# Reading a nanobody interface on a DUF433 domain-containing protein

A tyrosine in a loop of the target, a DUF433 domain-containing protein, offered a broad aromatic surface to an approaching binder. A nanobody (VHH) of 115 residues was modelled against this tyrosine and the surrounding helices and loops. All structures and changes in binding described here were computed, and none was measured.

Target sequence: MIKELDRITVNPQICLGQPTIRGMRITVVFVLKLLASQLSIQEVLEAYPELEEEDIRQALNYAAWAVSDYIVSFTSA

Starting nanobody: QLQLVESGGGLVQAGGSMRLSCAASRNIEFLELGWHRQAPGKQRELVAKILAAKTDYADSVKGRFTISRDNTKNTVYLQMNSLKVEDTAVYYCAAEDLDIDKTYWGQGTQVTVSS

The predicted pose of the binder on its target:
Amino acid sequence: MIKELDRITVNPQICLGQPTIRGMRITVVFVLKLLASQLSIQEVLEAYPELEEEDIRQALNYAAWAVSDYIVSFTSA
Amino acid sequence: QLQLVESGGGLVQAGGSMRLSCAASRNIEFLELGWHRQAPGKQRELVAKILAAKTDYADSVKGRFTISRDNTKNTVYLQMNSLKVEDTAVYYCAAEDLDIDKTYWGQGTQVTVSS
Repeated sequence: MIKELDRITVNPQICLGQPTIRGMRITVVFVLKLLASQLSIQEVLEAYPELEEEDIRQALNYAAWAVSDYIVSFTSA
Repeated sequence: QLQLVESGGGLVQAGGSMRLSCAASRNIEFLELGWHRQAPGKQRELVAKILAAKTDYADSVKGRFTISRDNTKNTVYLQMNSLKVEDTAVYYCAAEDLDIDKTYWGQGTQVTVSS
């Protein structure tokens, strides 16, 4: 059960309802892909000064929760 | 929808310099931007990419080429120094929307390096 992820927002009118950070137009996916592209947390915070370290921690925790609760389909299109 | 228009290509002597520009039709702040090239008879290859302030380069251009971006002008640049005949190719601007894993391409600009 995810608790204390008060910085993760879902609004159907923002970013097509994707999870975002504190109502901004910055998605959890974007934050994760910055890290996956080997940016350090400090580099992320410098590039996007509206973000805080806790936003990044919550994005990671959200992703961990989502992966543990999802069945991912790899169906060919 | 995203349109990319490259400019700045042409003929240059080996050892020379050239700057390519790519203008985007919308905000580029949250995009991964890059330059690719395709020489005659070869597959398109990554030259340089930039995400936020982090850059990556192909080994063949490292130290000679610099990718940069100006978010206020929705433009990405490739500064090419110490050009070699082997750099002759069509250069394509690319932008990737990481939220939806979609890549947009420009039409390309020819760079020809003469000896």

Numbering runs sequentially along each chain and follows no antibody convention. Each variant was built on, and compared with, the best design so far, called the template. CDR1, CDR2 and CDR3 are the nanobody's binding loops.

## 1. Leu51→His

The binder's Leu51, in CDR2, rested against Leu34 on a target helix. In silico, Leu51→His lowered affinity sharply, and the starting design remained the template.

No reliable bound arrangement emerged, so there were no new contacts to inspect. A rigid, polar imidazole was probably a poor substitute in a contact between two leucines.

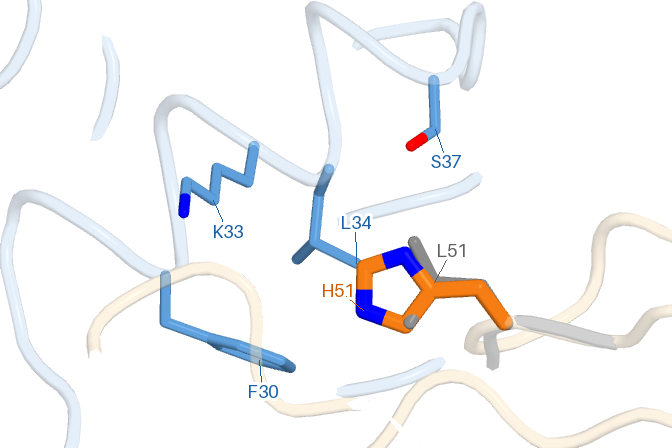
Leu51→His is laid onto the earlier design's pose, with the old side chain gray, the new one orange, and target Phe30, Lys33, Leu34 and Ser37 blue. Dashes in these pictures mark polar contacts in a single prediction; the discussion ignores those that don't recur across predictions.

## 2. Lys54→Trp + Leu98→Tyr

Lys54 in CDR2 lay along target Ser37, Gln38 and Leu39. Leu98 in CDR3 touched target Phe30 and Lys33, and its backbone hydrogen-bonded to that lysine. For this pair of aromatic substitutions, the predicted result was a loss of binding relative to the template.

Trp54 bonded to the backbone of target Ser37 but left Gln38, while Tyr98 kept only its packing against Lys33. The salt bridge from binder Asp101 to Lys33 also disappeared. The larger rings may have disrupted more than they added, though neither could be blamed individually.

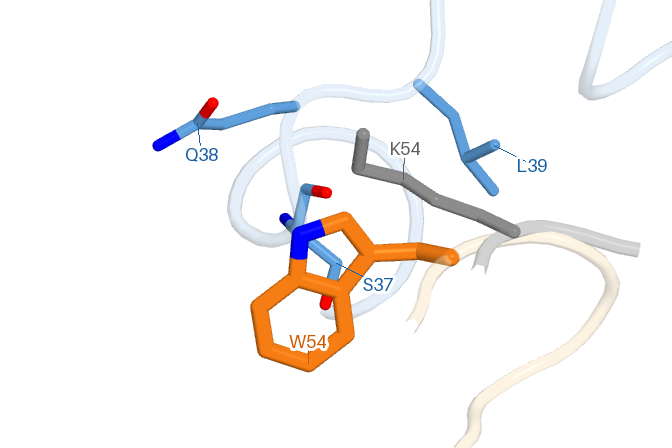
Lys54→Trp is shown beside target Ser37, Gln38 and Leu39.

## 3. Phe30→Met + Asp99→Ser

The binder's Phe30, in CDR1, sat against a hydrophobic patch made of target Ile26, Tyr48 and the target's own Phe30. Asp99 in CDR3 touched target Thr27 and hydrogen-bonded to it. With both replaced, modelled binding improved, and this variant became the template.

Met30 reached the same patch. Ser99 kept the Thr27 interactions and added a backbone hydrogen bond to target Gln18, while binder Lys54 slipped off Ser37. A flexible chain may have fitted the patch better, and serine generally costs less to remove from water than aspartate; either could have contributed.

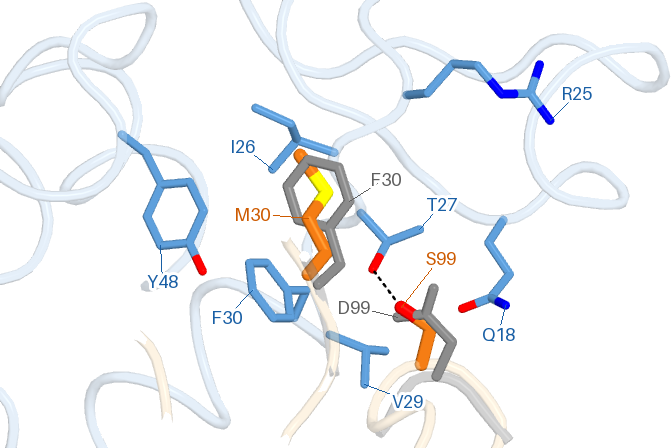
Phe30→Met and Asp99→Ser appear with target Gln18, Ile26, Thr27, Phe30 and Tyr48.

## 4. Lys54→Ala + Leu98→Gly

Binder Lys54 now touched target Gln38 and Leu39, and Leu98 still met target Phe30 and Lys33. The doubly shortened variant was expected to bind far less tightly than the template and was dropped.

It could not be placed on the target with confidence. Both substitutions removed contact surface, and glycine may also have loosened CDR3, since it lets a backbone adopt many more conformations.

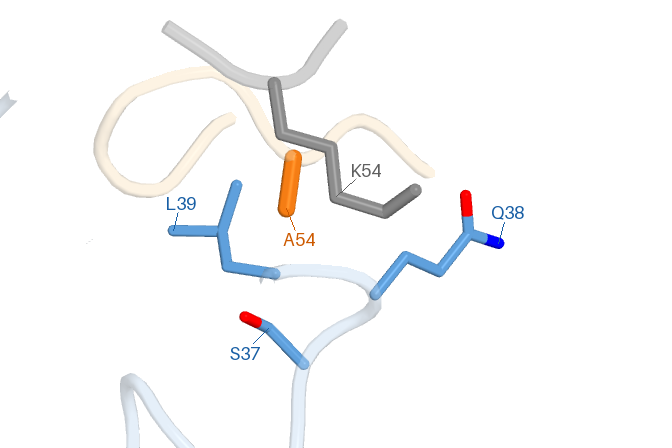
Lys54→Ala is drawn with target Ser37, Gln38 and Leu39.

## 5. Lys54→Ala + Ile100→Asn

The same shortening of Lys54, beside target Gln38 and Leu39, was paired with a substitution at CDR3's Ile100, which only grazed target Gln18. By computation, the pair lowered affinity, and the template stood.

Ala54 reached Leu39 alone, and Asn100 stayed at the fringe of Gln18. Losing Gln38 was a plausible cost. The milder decline than in variant 4 suggested that removing Leu98 had done additional harm there.

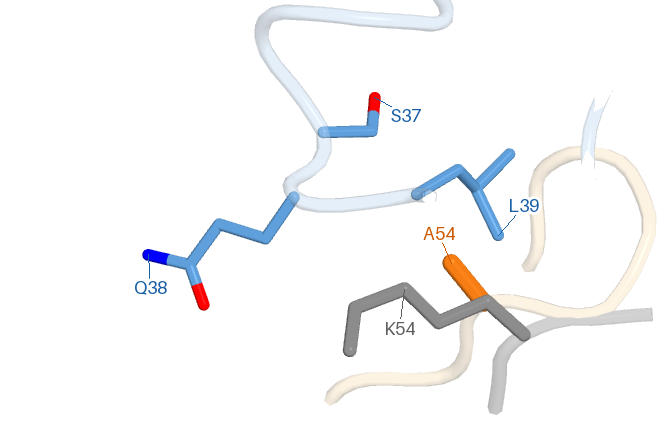
Lys54→Ala is seen near target Ser37, Gln38 and Leu39.

## 6. Leu51→Asp

This substitution put a negative charge where binder Leu51 met target Leu34. The prediction was a large loss of binding relative to the template, and leucine stayed.

As with histidine, no trustworthy complex was obtained. A carboxylate pressed against leucine would give up water without gaining a partner, which could account for the result.

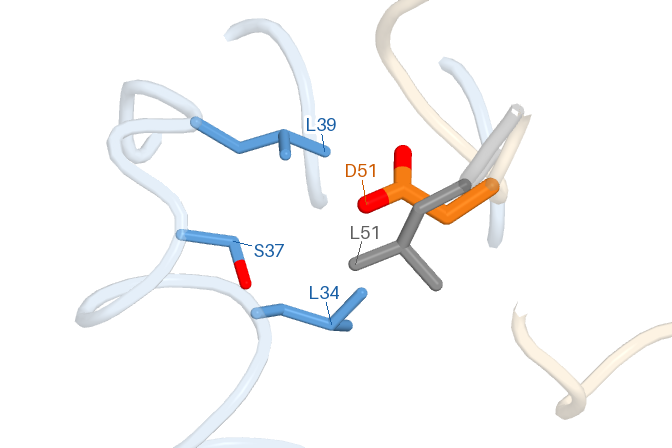
Leu51→Asp is overlaid on the earlier design's pose, with target Leu34, Ser37 and Leu39.

## 7. Met30→Leu + Thr55→Pro

Binder Met30 covered target Ile26, Phe30 and Tyr48, whereas Thr55 in CDR2 had no lasting contact with the target. Computed binding improved, and both substitutions passed into the template.

Leu30 touched the same residues, and Pro55 likewise had no steady partner, so the contacts did not explain the gain. Leucine has fewer rotatable bonds than methionine and proline restricts the backbone, so either might have reduced the ordering needed on binding.

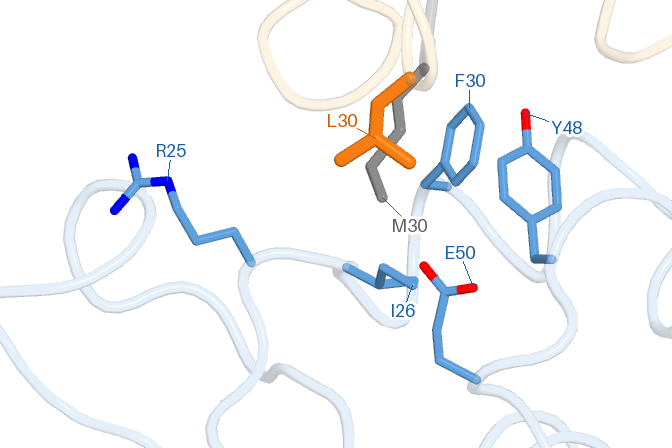
Met30→Leu is shown among target Arg25, Ile26, Phe30, Tyr48 and Glu50.

## 8. Ala52→Phe + Asp101→Trp

Ala52 in CDR2 nestled against target Tyr48, and Asp101 in CDR3 formed the salt bridge with target Lys33. The variant was predicted to bind much more weakly than the template and was not kept.

Its position on the target was uncertain. Tryptophan could not preserve the charge pair, and phenylalanine may have crowded the tyrosine, but the two effects could not be separated.

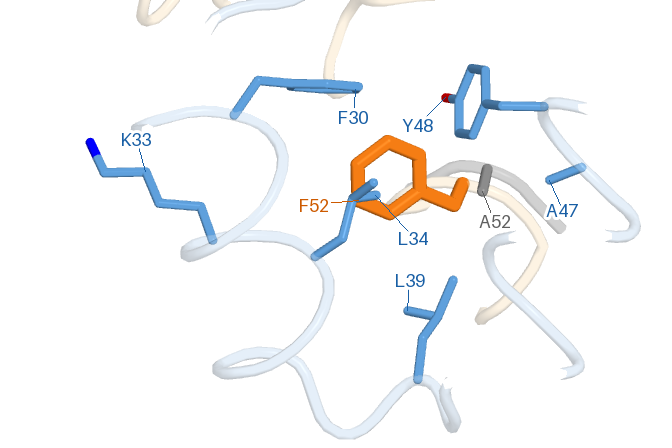
Ala52→Phe is laid onto the earlier design's pose, near target Leu34, Leu39, Ala47 and Tyr48.

## 9. Ala52→Val + Leu98→Glu

Binder Ala52, against target Tyr48, gained a branched side chain, while Leu98, against target Phe30 and Lys33, became acidic. In silico, affinity fell steeply, leaving the template unchanged.

Val52 added contact with target Leu39. Glu98 abandoned Phe30 and Lys33 for target Val29, with hydrogen bonds to Thr27 and, through its backbone, Gln18. Binder Ser99 moved from Thr27 to Cys15, Lys54 lost Gln38, and Leu51 picked up Lys33. The new hydrogen bonds apparently came with a rearrangement that sacrificed more useful contacts, although valine's bulk may have shared the blame.

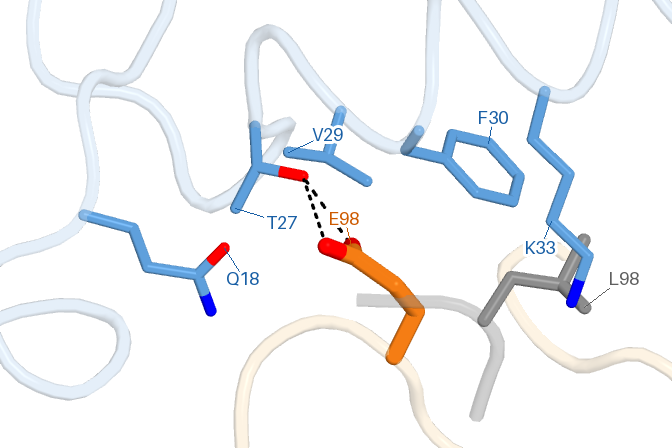
Leu98→Glu appears with target Gln18, Thr27, Val29, Phe30 and Lys33.

## 10. Leu30→Tyr + Ser99→Asp

Binder Leu30 occupied the hydrophobic patch, and Ser99 hydrogen-bonded to target Gln18 and Thr27. The modelled result was a loss of binding, so neither substitution was retained.

Tyr30 kept the patch contacts and added a hydrogen bond to target Glu50, while Asp99 preserved serine's interactions. The contacts alone thus offered no explanation. However, this variant roughly reversed variant 3, again suggesting a cost for a ring at position 30, an acid at 99, or both.

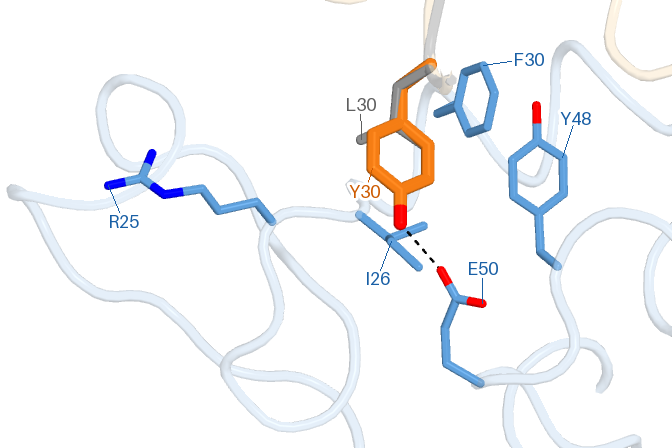
Leu30→Tyr is drawn with target Arg25, Ile26, Phe30, Tyr48 and Glu50.

## 11. Glu29→Arg

Glu29 in CDR1 leaned on target Tyr48 and bonded to it through the backbone, with its carboxylate near that of target Glu50. With Glu29→Arg, predicted binding improved, and arginine joined the template.

Arg29 preserved the Tyr48 interactions, formed a salt bridge with Glu50 and hydrogen-bonded to the backbone of target Ala47. Because it was the only substitution, the gain belonged to it. The likely reason was that a repulsion had become an attraction without disturbing the existing fit.

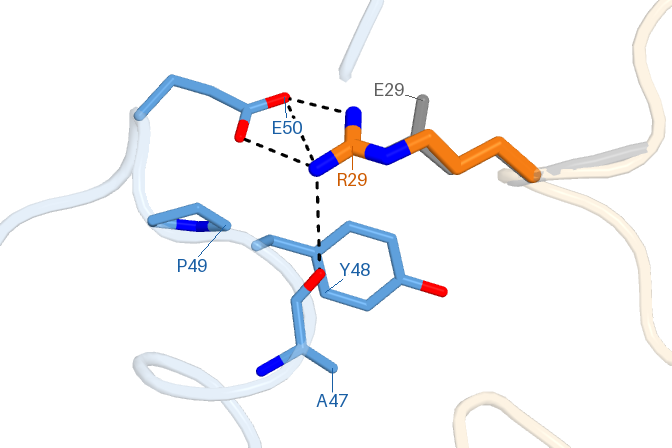
Glu29→Arg is shown beside target Ala47, Tyr48, Pro49 and Glu50.

## 12. Arg29→Val + Lys54→Gln

Two positive binder residues became neutral: Arg29, which engaged target Ala47, Tyr48 and Glu50, and Lys54, which touched Gln38 and Leu39. This variant was expected to hold the target far less tightly than the template and was set aside.

Val29 retained the Tyr48 interactions but lost the salt bridge and the Ala47 bond, and Gln54 reached only Leu39. A new contact between binder Leu51 and target Phe30 seemingly could not compensate.

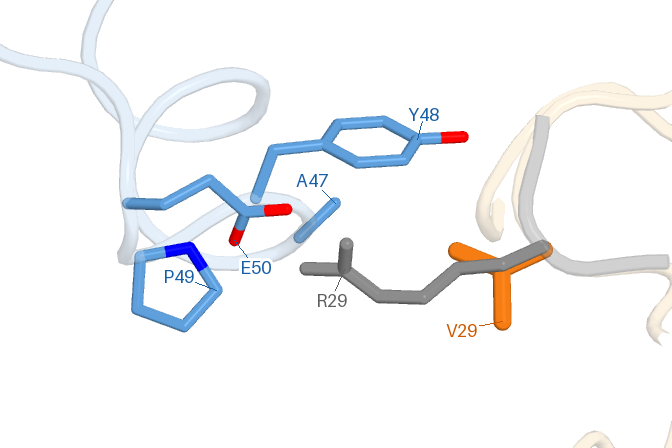
Arg29→Val is seen with target Ala47, Tyr48, Pro49 and Glu50.

## 13. Leu51→Phe + Ser99→Lys

Larger side chains replaced binder Leu51, against target Leu34, and Ser99, bonded to target Gln18 and Thr27. Computation indicated a large drop in affinity, and both original residues stayed.

No dependable binding geometry was found. Phenylalanine is hydrophobic but may have been too bulky, and lysine may have fitted poorly in serine's place. Either could have been enough.

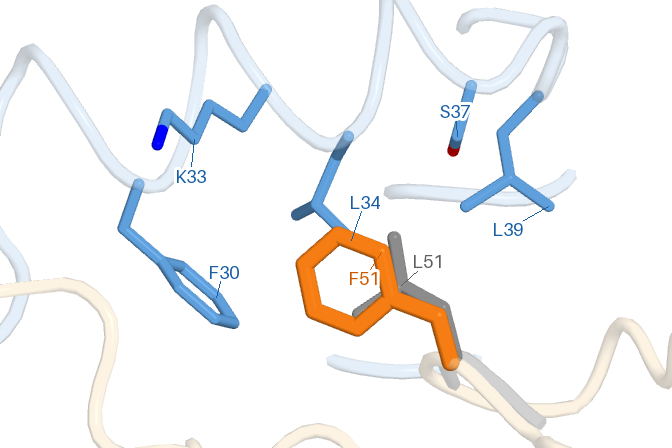
Leu51→Phe appears among target Phe30, Lys33, Leu34, Ser37 and Leu39.

## 14. Ala52→Met

Binder Ala52, whose only partner was target Tyr48, was this time replaced alone. The predicted result was a large loss of binding, and the template kept its alanine.

Met52 touched target Leu34, Leu39, Glu43, Val44, Ala47 and Tyr48. Binder Ile100 also reached target Leu16, while Lys54 lost Gln38. More contact need not mean a better fit: methionine may have wedged into a space suited to a methyl group. The variants carrying phenylalanine or valine here were consistent with that reading.

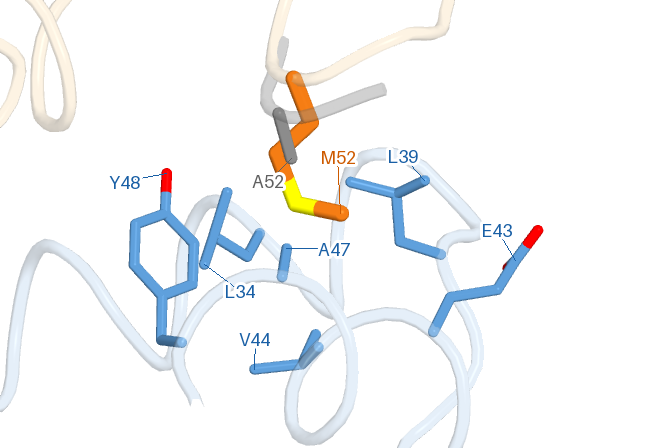
Ala52→Met is shown with target Leu34, Leu39, Glu43, Val44, Ala47 and Tyr48.

## 15. Lys54→Phe

An aromatic ring replaced the binder lysine that ran along target Gln38 and Leu39. Modelled binding deteriorated greatly, and the variant was discarded.

Phe54 kept Leu39 but exchanged Gln38 for target Glu43. A nonpolar ring beside a carboxylate was probably a poor trade for a flexible, positively charged chain.

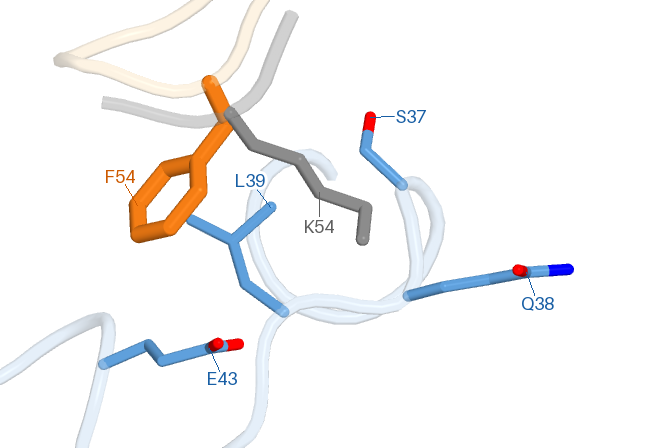
Lys54→Phe is drawn near target Ser37, Gln38, Leu39 and Glu43.

## 16. Lys54→Met + Ser99→Gln

Binder Lys54, against target Gln38 and Leu39, gave way to a similarly slender but neutral chain, and Ser99, at Gln18 and Thr27, was lengthened. The variant was predicted to bind less tightly than the template and was not carried forward.

Met54 preserved lysine's contacts. Gln99 kept serine's, added hydrogen bonds to the backbone of target Arg25 and Thr27, and touched target Phe30. These contacts did not account for the decline; the missing charge or the cost of immobilizing glutamine might have.

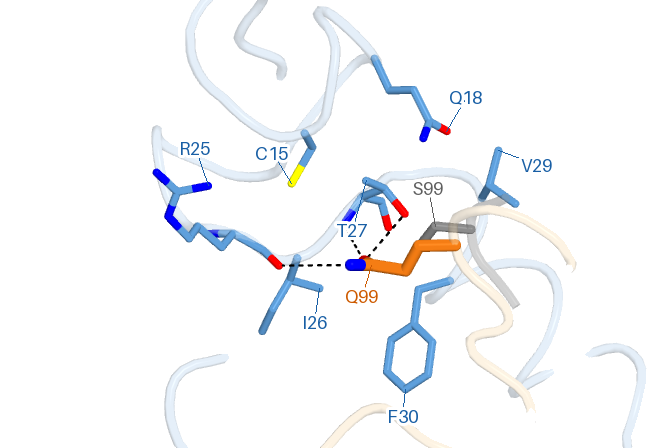
Ser99→Gln appears with target Gln18, Arg25, Thr27 and Phe30.

## 17. Lys54→Gln

Binder Lys54, still beside target Gln38 and Leu39, became glutamine with no accompanying substitution. In silico, this lowered affinity, and lysine remained.

Gln54 only brushed Leu39, suggesting that lysine's reach, charge or both mattered. Variant 12 had fallen further from the same template, which implied an additional cost from Arg29→Val.

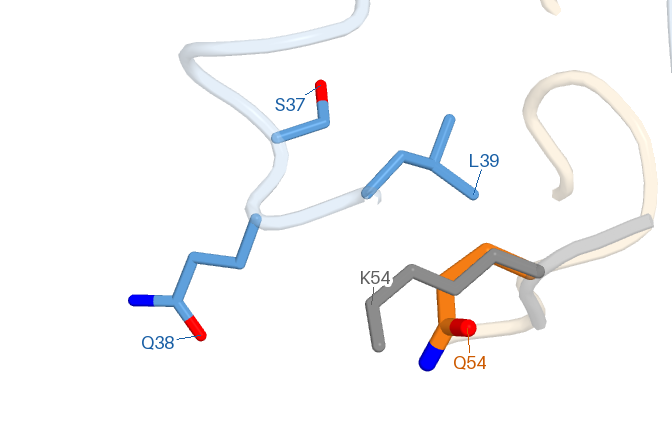
Lys54→Gln is shown beside target Ser37, Gln38 and Leu39.

## The final design and what the target favored

The best design was variant 11, carrying Glu29→Arg + Phe30→Leu + Thr55→Pro + Asp99→Ser relative to the start. It was predicted to bind far better than the starting nanobody, and its interface was modelled with confidence.

Final nanobody: QLQLVESGGGLVQAGGSMRLSCAASRNIRLLELGWHRQAPGKQRELVAKILAAKPDYADSVKGRFTISRDNTKNTVYLQMNSLKVEDTAVYYCAAEDLSIDKTYWGQGTQVTVSS

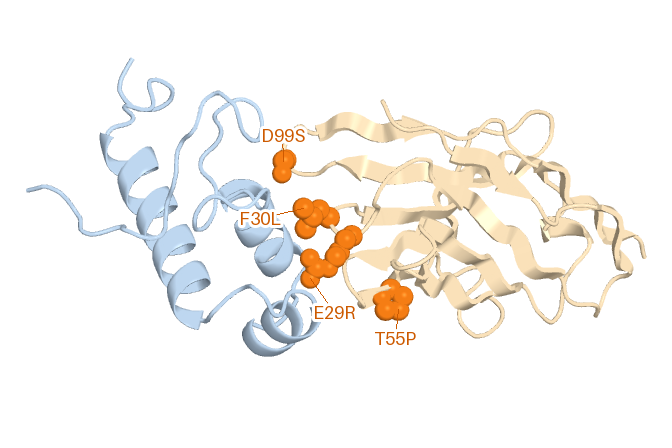
The whole final complex is shown with the target pale blue, the binder pale orange, and side chains that differ from the start as orange spheres.

Around target Tyr48, the predictions favored arginine at binder position 29, facing Glu50, and a small alanine at 52. They leaned toward a nonaromatic hydrophobic residue at 30, against target Ile26, Phe30 and Tyr48. In CDR2 they also favored leucine at 51 against Leu34 and a long, positive lysine at 54 along Gln38 and Leu39.

In CDR3, the preferred set was leucine at 98 against target Phe30 and Lys33, serine at 99 bonding to Gln18 and Thr27, and aspartate at 101 paired with Lys33. These preferences, like those for binder Leu30 and Pro55, rested on paired substitutions and were less certain.

The predictions argued against polar residues at binder position 51, added bulk at 52, neutral replacements at 54, an acid at 29, and giving up the CDR3 contacts with target Lys33. Extra contacts alone were a poor guide: the favored design matched the target's charges and kept its hydrophobic side chains modest in size.